# Substitutions in a minibinder against the sulfurtransferase complex subunit TusB

Target, TusB from Pseudomonadota: MATLNIVNKSPFEKRTLEQCLSRIADDDSVLLIEDASVVAVSGTAYADQLQGSKQKVYVLSPDLAARGLAESSLLDGLTAVDYSGFVELVTTHDRVHSWL

Starting minibinder: NEEEYDENSPAYMNAVEVLYFWIERLEEEKDLERKKAYFKEAKEILELFKEKLGGEEPFAEIEEELKELEEEIKEEQ

Modelled complex:
């Protein structure tokens, strides 16, 4: 049973990404949206955690674009999705969990 | 049968949950520009879900809530 875990807050605002990554199953996925998307393109401490994750990690590309961040700057191993790809993820996972 | 929708299917349940998540963020957002952005996203995602899954009735309540929120945004402009 695979869960799509959606995280919208940056780690500078809340600890929900940390909590998510520490608690989810290996076959779950993570989707970074809104302000959480900013960690998908940086070389911060969170970059190592994301790249080392066993889970598939996605980022919503419109949210990167809204923040002036290029998909070409995406950390290796992460996948950018547009709104159609987002809808595909939501509808093909067994469950969705939103980390507020 | 793909002509029969099942409101308890994971795909429909996930879509509805995601749309309510966007609505919650929209309702809590105080910055007008971010609120408009959440609204546009919610509308686009709603239409994509309807296109992929079919059916109108599972989304009727969400459409009504979005209509109310649109009016609130207009009043804030």
């Amino acid at each position: 049973m695979a869960t799509l875990n959606i995280v919208n807050k940056s780690p500078f605002e809340k600890r929900t990404l940390e909590q998510c990554l520490s608690r989810i199953a290996d076959d779950d996925s993570v989707l970074l949206i809104e302000d959480a998307s900013v960690v998908a393109v940086s070389g911060t401490a969170y970059a190592d955690q994301l790249q080392g994750s066993k889970q598939k990690v996605y980022v919503l590309s419109p949210d990167l674009a809204a923040r002036g961040l290029a998909e070409s700057s995406l950390l290796d191993g992460l996948t950018a999705v547009d709104y159609s790809g987002f809808v595909e993820l939501v509808t093909t996972h067994d469950r969705v969990h939103s980390w507020l | 049968n793909e002509e029969e929708y099942d409101e308890n299917s994971p795909a429909y349940m996930n879509a509805v949950e995601v749309l309510y998540f966007w609505i919650e963020r929209l309702e809590e957002e105080k910055d007008l520009e971010r609120k408009k952005a959440y609204f546009k996203e919610a509308k686009e995602i709603l239409e994509l879900f309807k296109e992929k899954l079919g059916g109108e009735e599972p989304f009727a309540e969400i459409e009504e809530e979005l209509k109310e929120l649109e009016e609130e945004i207009k009043e804030e402009q």

All structures and binding outcomes described here are computed, not measured.

## Helix 2 and the target surface from Tyr83 to Thr91

With the starting minibinder as the parent, p.Phe49Tyr + p.Lys52Leu weakens predicted binding. Binder Tyr49 lies against target Val87, Val90 and Thr91, as the phenylalanine does, but brings a hydroxyl to this largely nonpolar patch. Binder Leu52 still touches target Val87 and Thr91 but cannot form the lysine's salt bridge to Glu88. Either change could be responsible.

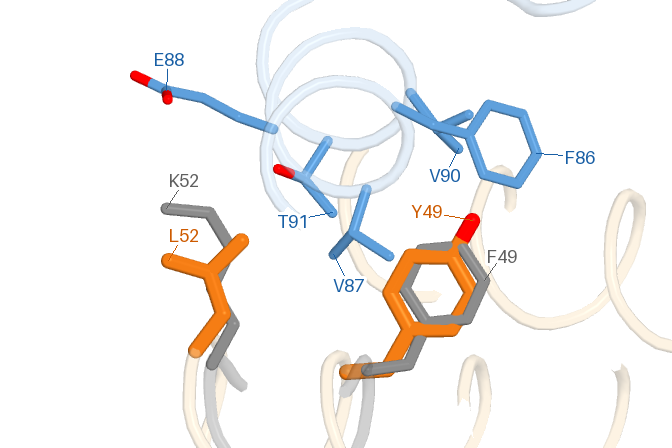
The substitutions p.Phe49Tyr + p.Lys52Leu near target Val87, Glu88 and Thr91, with old side chains gray, new ones orange and target residues blue. Here and below, any dashes link polar atoms that lie close in one sampled model; the description keeps to bonds found in a majority of the models.

The calculation strongly disfavors p.Glu17Met + p.Glu41Phe + p.Leu53Tyr. Binder Phe41 removes a negative charge near target Asp63 and meets Leu60, Tyr83 and Phe86, but gives up a hydrogen bond to Tyr83. Binder Tyr53 loses most of the leucine's contact with target Thr91, while position 17 still only grazes target Val96. Added nonpolar contact at position 41 is evidently not enough to carry this combination.

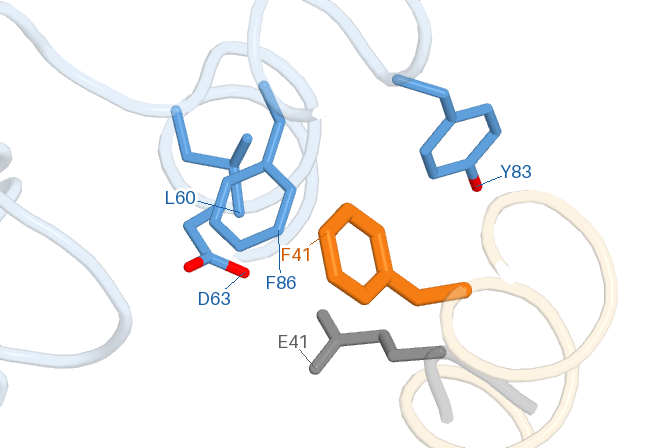
The substitution p.Glu41Phe among target Leu60, Asp63, Tyr83 and Phe86.

On its own, p.Ile45Val leaves predicted binding about the same. The valine retains the isoleucine's contacts with target Tyr83 and Phe86, suggesting that a slightly smaller branched side chain covers these rings adequately. The parent is kept.

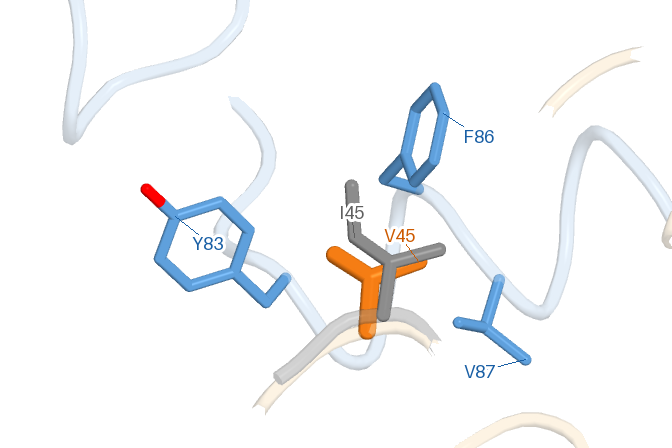
The substitution p.Ile45Val beside target Tyr83, Phe86 and Val87.

The pair p.Ala15Phe + p.Lys52Gln is expected to hurt. Binder position 15 remains at the fringe of target Val90 despite its larger side chain. Binder Gln52 gains a hydrogen bond to target Thr91 but loses the salt bridge to Glu88, and the neutral amide may be a poor replacement for the charge.

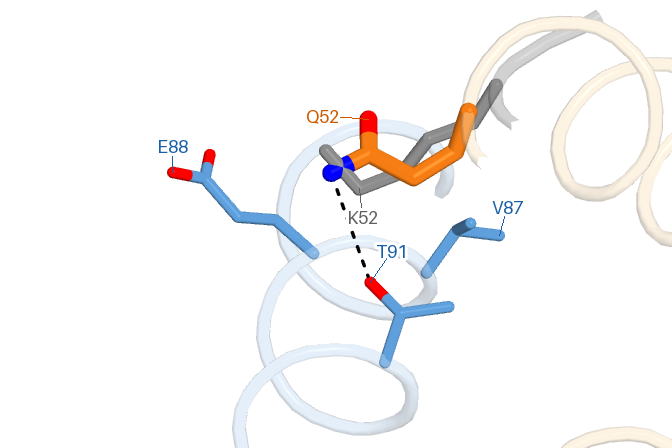
The substitution p.Lys52Gln with target Val87, Glu88 and Thr91.

Predicted binding is much weaker with p.Ala11Gln + p.Tyr38Phe + p.Phe49Tyr. Binder Gln11 rests on target Thr91 as the alanine does, Phe38 makes fuller contact with target Glu34, and Tyr49 keeps the same neighbors. These contacts do not explain the loss, although Tyr49 again appears in a disfavored design.

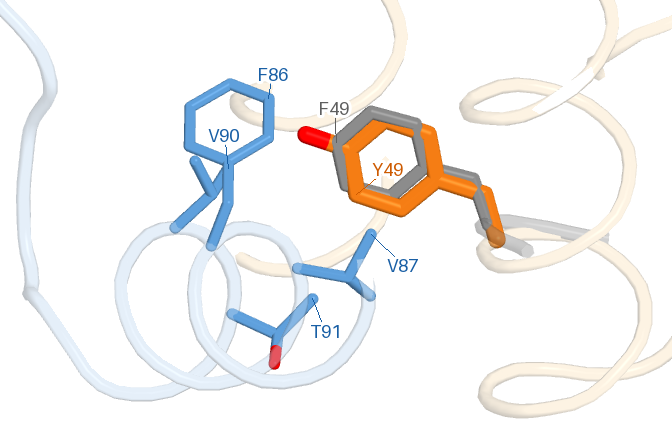
The substitution p.Phe49Tyr against target Val87, Val90 and Thr91.

## Helix 1 and the surrounding helices

The design carrying p.Val18His + p.Phe21Val + p.Leu53Ile is strongly disfavored. Binder His18 keeps contact with target Phe86 but loses Val90. Binder Phe21 spans target Asn8, Ile33, Ser98 and Leu100, whereas valine scarcely reaches Leu100. Binder Ile53 stays on target Thr91. Poorer packing along helix 1 is a plausible cause, but no substitution is isolated.

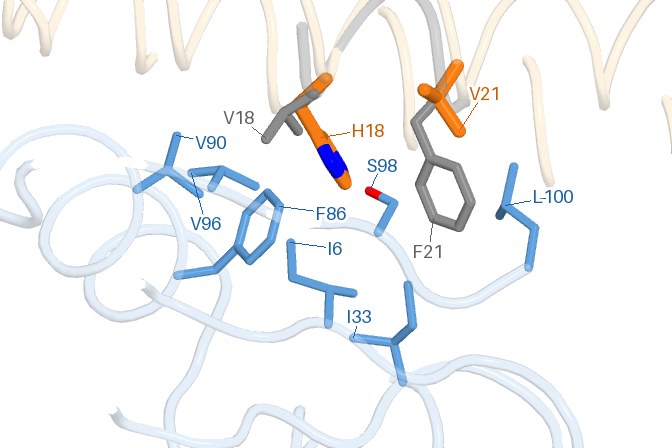
The substitutions p.Val18His + p.Phe21Val near target Ile33, Phe86, Val90 and Leu100.

The calculation is essentially indifferent to p.Glu68Ile. This position lies on binder helix 3, where neither side chain makes a lasting contact with the target, and the substitution is not retained.

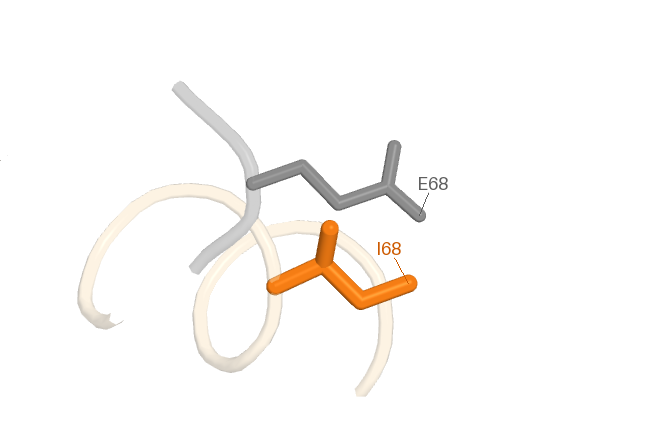
The substitution p.Glu68Ile, with no target residue close enough to draw.

Combining p.Arg25Tyr + p.Phe49Glu is expected to hurt greatly. The design cannot be placed reliably on the target, so its contacts are unknown. In the parent, binder Arg25 forms a salt bridge with target Glu34, despite lying near target Lys9, and binder Phe49 covers the valine patch. Losing the ion pair or burying a carboxylate could each be costly.

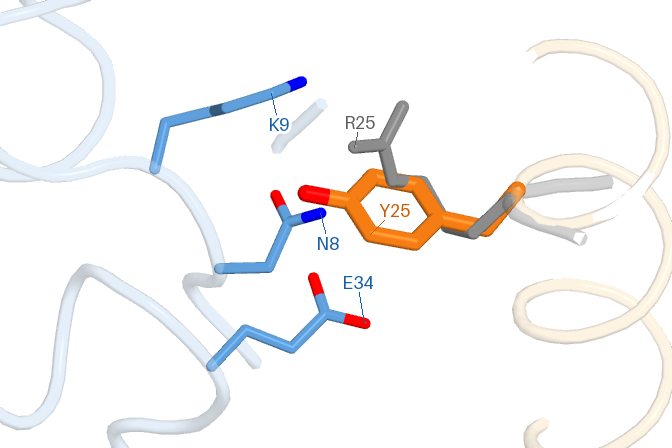
The substitution p.Arg25Tyr laid onto the parent's pose, near target Asn8, Lys9 and Glu34.

For p.Tyr38Ser + p.Glu41Leu + p.Phe49Tyr, predicted binding is far weaker. Binder Ser38 loses the tyrosine's marginal contact with target Glu34. Binder Leu41 touches target Tyr83 without the former hydrogen bond, and binder Ile45 loses contact with that ring. Binder Tyr49 keeps its partners, so the cost may lie in its hydroxyl, in the poorer coverage of target Tyr83, or in both.

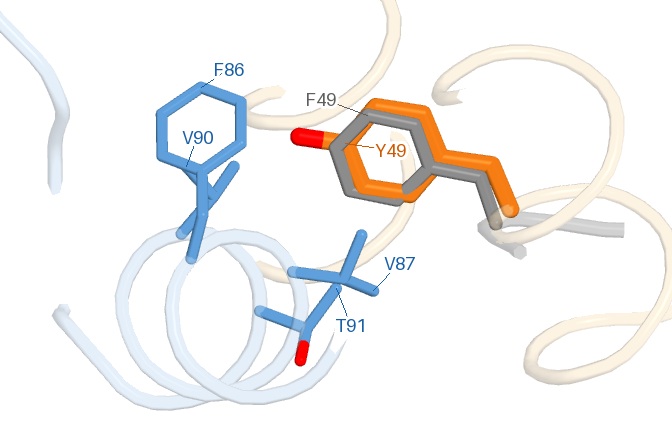
The substitution p.Phe49Tyr with target Phe86, Val87, Val90 and Thr91.

Introducing p.Glu17Gln makes no appreciable difference to predicted binding. The glutamate only brushes target Val96, whereas the glutamine forms a hydrogen bond to its backbone. Such a bond may do little more than replace bonds to water, and the parent stays unchanged.

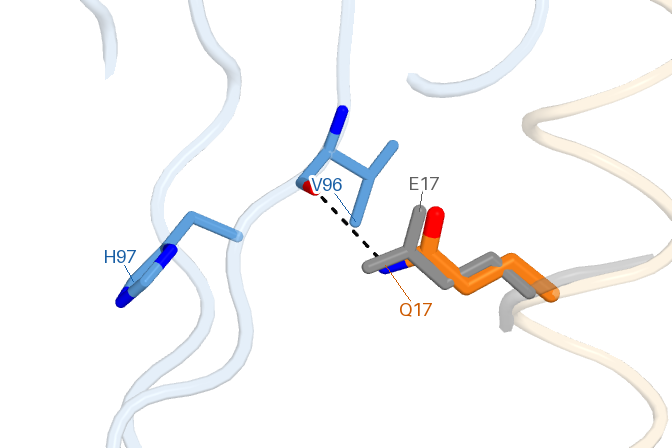
The substitution p.Glu17Gln beside target Val96 and His97.

With p.Phe21His + p.Tyr38His, predicted binding remains level with that of the parent, which is kept. Binder His21 retains only a glancing contact with target Leu100, and His38 makes no persistent target contact. The broad footprint of binder Phe21 thus seems less important than it looks, which shifts suspicion for the earlier helix 1 result toward p.Val18His without proving it.

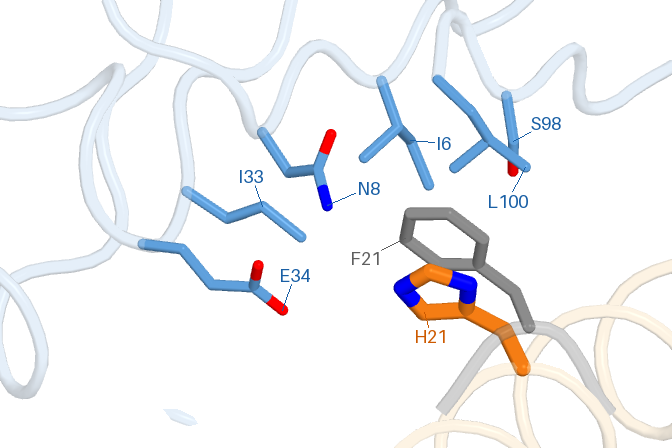
The substitution p.Phe21His near target Asn8, Ile33, Ser98 and Leu100.

## The patch around target Val87 and Glu88

The single substitution p.Phe49Trp is disfavored by the calculation. Tryptophan keeps the contacts with target Val87, Val90 and Thr91 and adds a hydrogen bond to the Val87 backbone, while binder Tyr38 gains one to target Glu34. However, binder Lys52 loses contact with target Val87. The larger ring may crowd a site that phenylalanine already fills well.

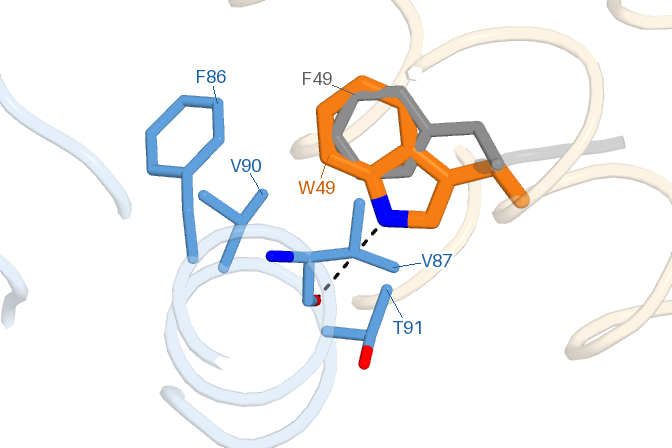
The substitution p.Phe49Trp against target Val87, Val90 and Thr91.

Weaker predicted binding follows p.Leu48Asn + p.Lys52Tyr. Binder Asn48 still meets target Tyr83 and Val87, but offers them a polar amide in place of hydrocarbon. Binder Tyr52 keeps the lysine's neighbors without its salt bridge to target Glu88. Farther away, binder Asn14 loses its hydrogen bond to the target Val96 backbone. Any of these changes could contribute.

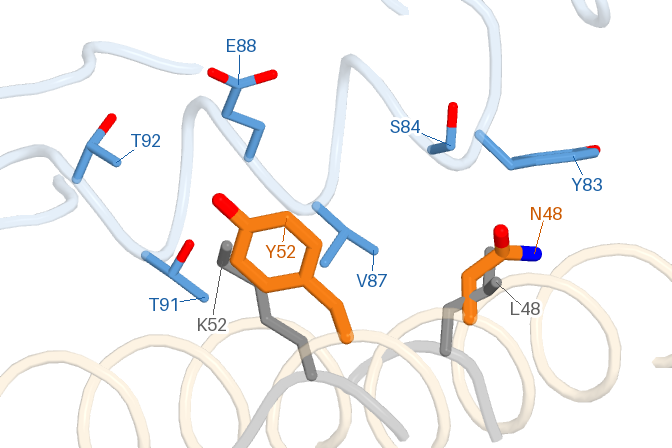
The substitutions p.Leu48Asn + p.Lys52Tyr near target Tyr83, Val87, Glu88 and Thr91.

## The polar edges at target Asp94 and Glu34

The combination p.Met13Arg + p.Glu17Gln + p.Glu65Ile is expected to help, and it becomes the parent. Unlike the methionine, binder Arg13 reaches the target, hydrogen bonding to the Asp94 backbone. Binder Gln17 bonds to the target Val96 backbone as binder Asn14 releases it, and binder Tyr38 gains a hydrogen bond to target Glu34. Position 65 remains out of contact. Because p.Glu17Gln alone is neutral, Arg13 is a plausible contributor, but its effect is not isolated.

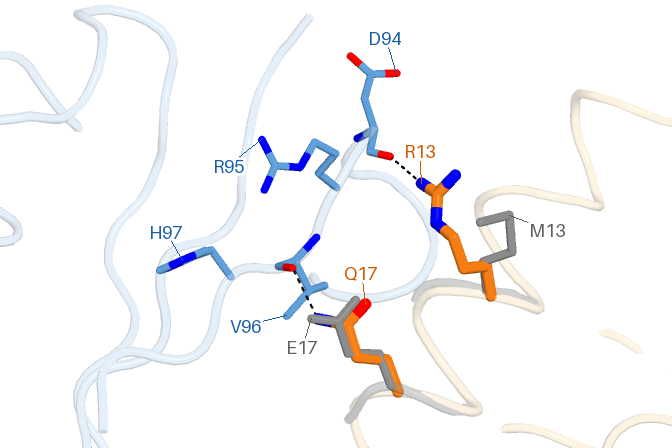
The substitutions p.Met13Arg + p.Glu17Gln along target Asp94, Arg95, Val96 and His97.

On this parent, p.Tyr38Lys strengthens predicted binding and is carried forward. The tyrosine lies against target Glu34 and hydrogen bonds to it, whereas the lysine forms a salt bridge. Nothing else is substituted, so the gain belongs to Lys38, probably because a flexible, positively charged side chain complements the carboxylate better than a neutral ring.

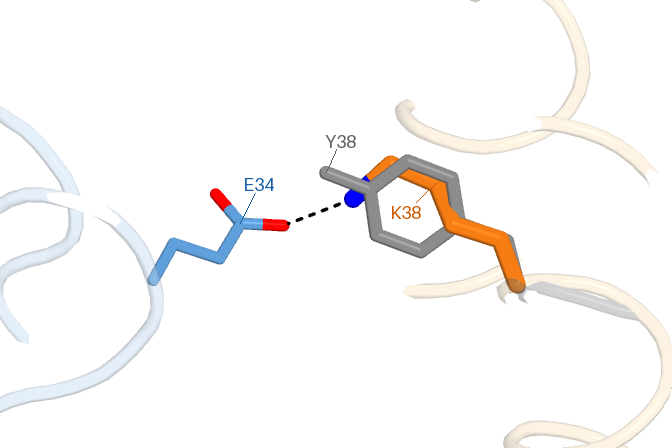
The substitution p.Tyr38Lys beside target Glu34.

## The target-facing side of helix 2

Predicted binding is much weaker for p.Pro10Val + p.Leu48Pro + p.Phe49Tyr, and no dependable bound arrangement emerges. In the parent, binder Pro10 only skims target Asp94, while Leu48 sits on target Tyr83 and Val87. Proline lacks the backbone amide hydrogen needed within a helix, so Pro48 may distort helix 2, adding to any cost of Tyr49.

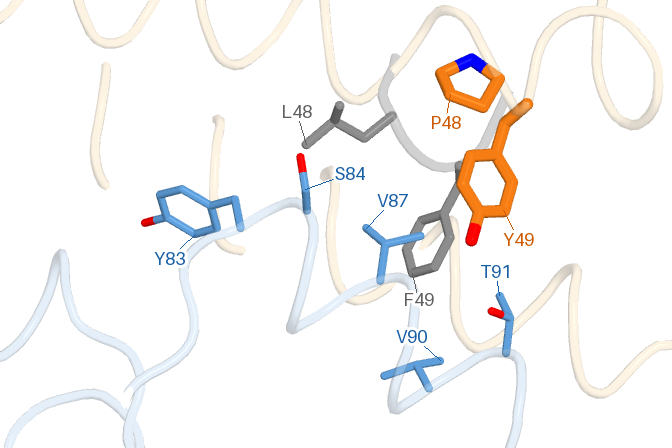
The substitutions p.Leu48Pro + p.Phe49Tyr with target Tyr83, Val87, Val90 and Thr91.

The calculation disfavors p.Phe21Met + p.Lys52Met + p.Ile73Glu. Binder Met21 keeps target Ser98 and exchanges Leu100 for Ile6, while position 73 stays clear of the target. Binder Met52 preserves contact with target Val87, Glu88 and Thr91 but not the salt bridge. Every replacement of Lys52 shares this loss, which suggests that the charge matters, although each comes with other substitutions.

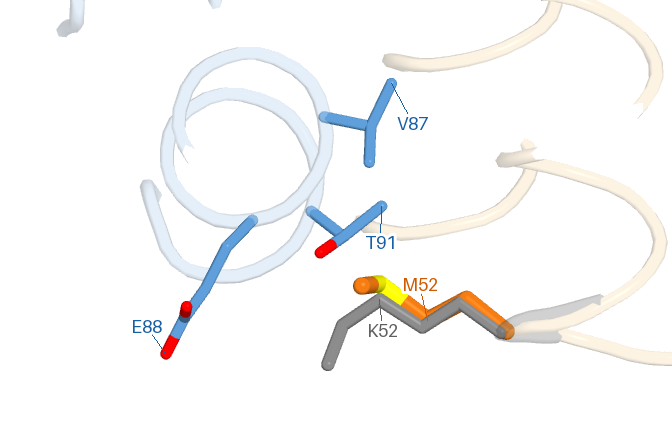
The substitution p.Lys52Met near target Val87, Glu88 and Thr91.

Together, p.Lys38Met + p.Leu48Met + p.Leu53Arg are expected to hurt substantially. Binder Met38 gives up the salt bridge to target Glu34, and Arg53 loses the leucine's contact with target Thr91. Binder Met48 still covers target Tyr83 and Val87, although binder Glu44 leaves Tyr83. Losses toward both ends of helix 2 probably outweigh the contacts that binder Phe21 regains with target Asn8 and Ile33.

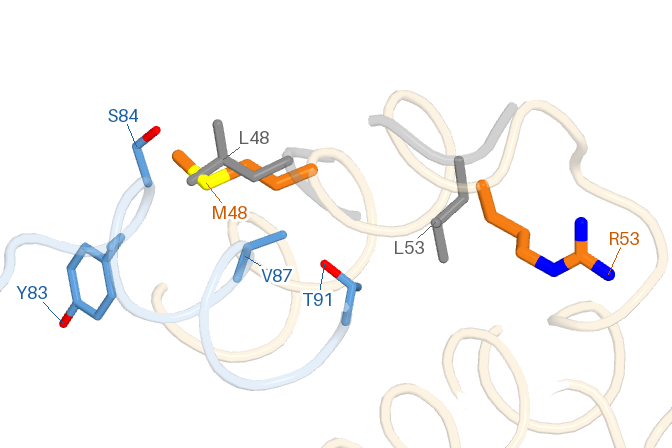
The substitutions p.Leu48Met + p.Leu53Arg beside target Tyr83, Val87 and Thr91.

The pair p.Glu27Lys + p.Glu41Gly is favored by the calculation and is retained. Binder Gly41 gives up the hydrogen bond and most of the contact with target Tyr83, but removes a negative charge near target Asp63. Binder Trp22 exchanges target Ile33 for Leu60 and Tyr83, while position 27 makes no sustained contact before or after. Reduced repulsion and repacking may explain the gain, even though binder Arg34 now approaches the similarly charged target Arg67. Neither substitution is tested alone.

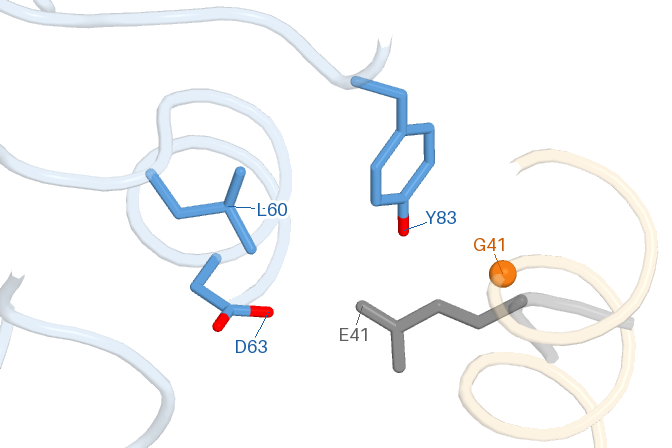
The substitution p.Glu41Gly near target Leu60, Asp63 and Tyr83.

## The interface as a whole

The best design carries p.Met13Arg + p.Glu17Gln + p.Glu27Lys + p.Tyr38Lys + p.Glu41Gly + p.Glu65Ile. Its predicted binding is much stronger than that of the starting minibinder, and its interface is modelled with confidence.

Final sequence: NEEEYDENSPAYRNAVQVLYFWIERLKEEKDLERKKAKFKGAKEILELFKEKLGGEEPFAEIEEILKELEEEIKEEQ

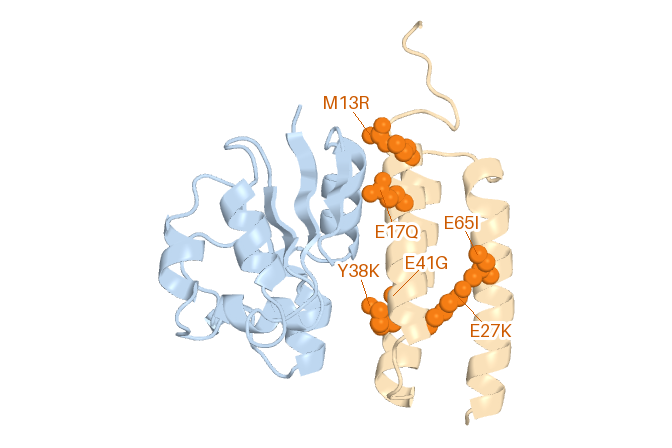
The final complex, with the target pale blue, the binder pale orange and side chains that differ from the start as orange spheres.

The predictions favor a nonpolar binder face over target Tyr83, Phe86, Val87, Val90 and Thr91, supplied by binder Val18, Trp22, Ile45, Leu48, Phe49 and Leu53. Position 49 prefers phenylalanine to tryptophan, and every combination placing tyrosine or glutamate there is disfavored. Position 45 tolerates valine, and position 21 tolerates histidine when paired with His38.

Around this face, the predictions favor complementary charges and hydrogen bonds to the target backbone. Binder Lys38 opposite target Glu34 has the most direct support, and binder Lys52 opposite target Glu88 has consistent but indirect support. Binder Arg13, Asn14 and Gln17 provide polar side chains that bond to the target backbone between Val90 and Val96. At binder position 41, near target Asp63, glycine appears in a favored combination, whereas leucine and phenylalanine appear in strongly disfavored ones.

Mostly on the evidence of combined substitutions, the predictions argue against removing the positive charges at binder positions 25, 38 and 52, putting polar side chains at positions 18, 48, 49 or 53, or introducing proline into helix 2.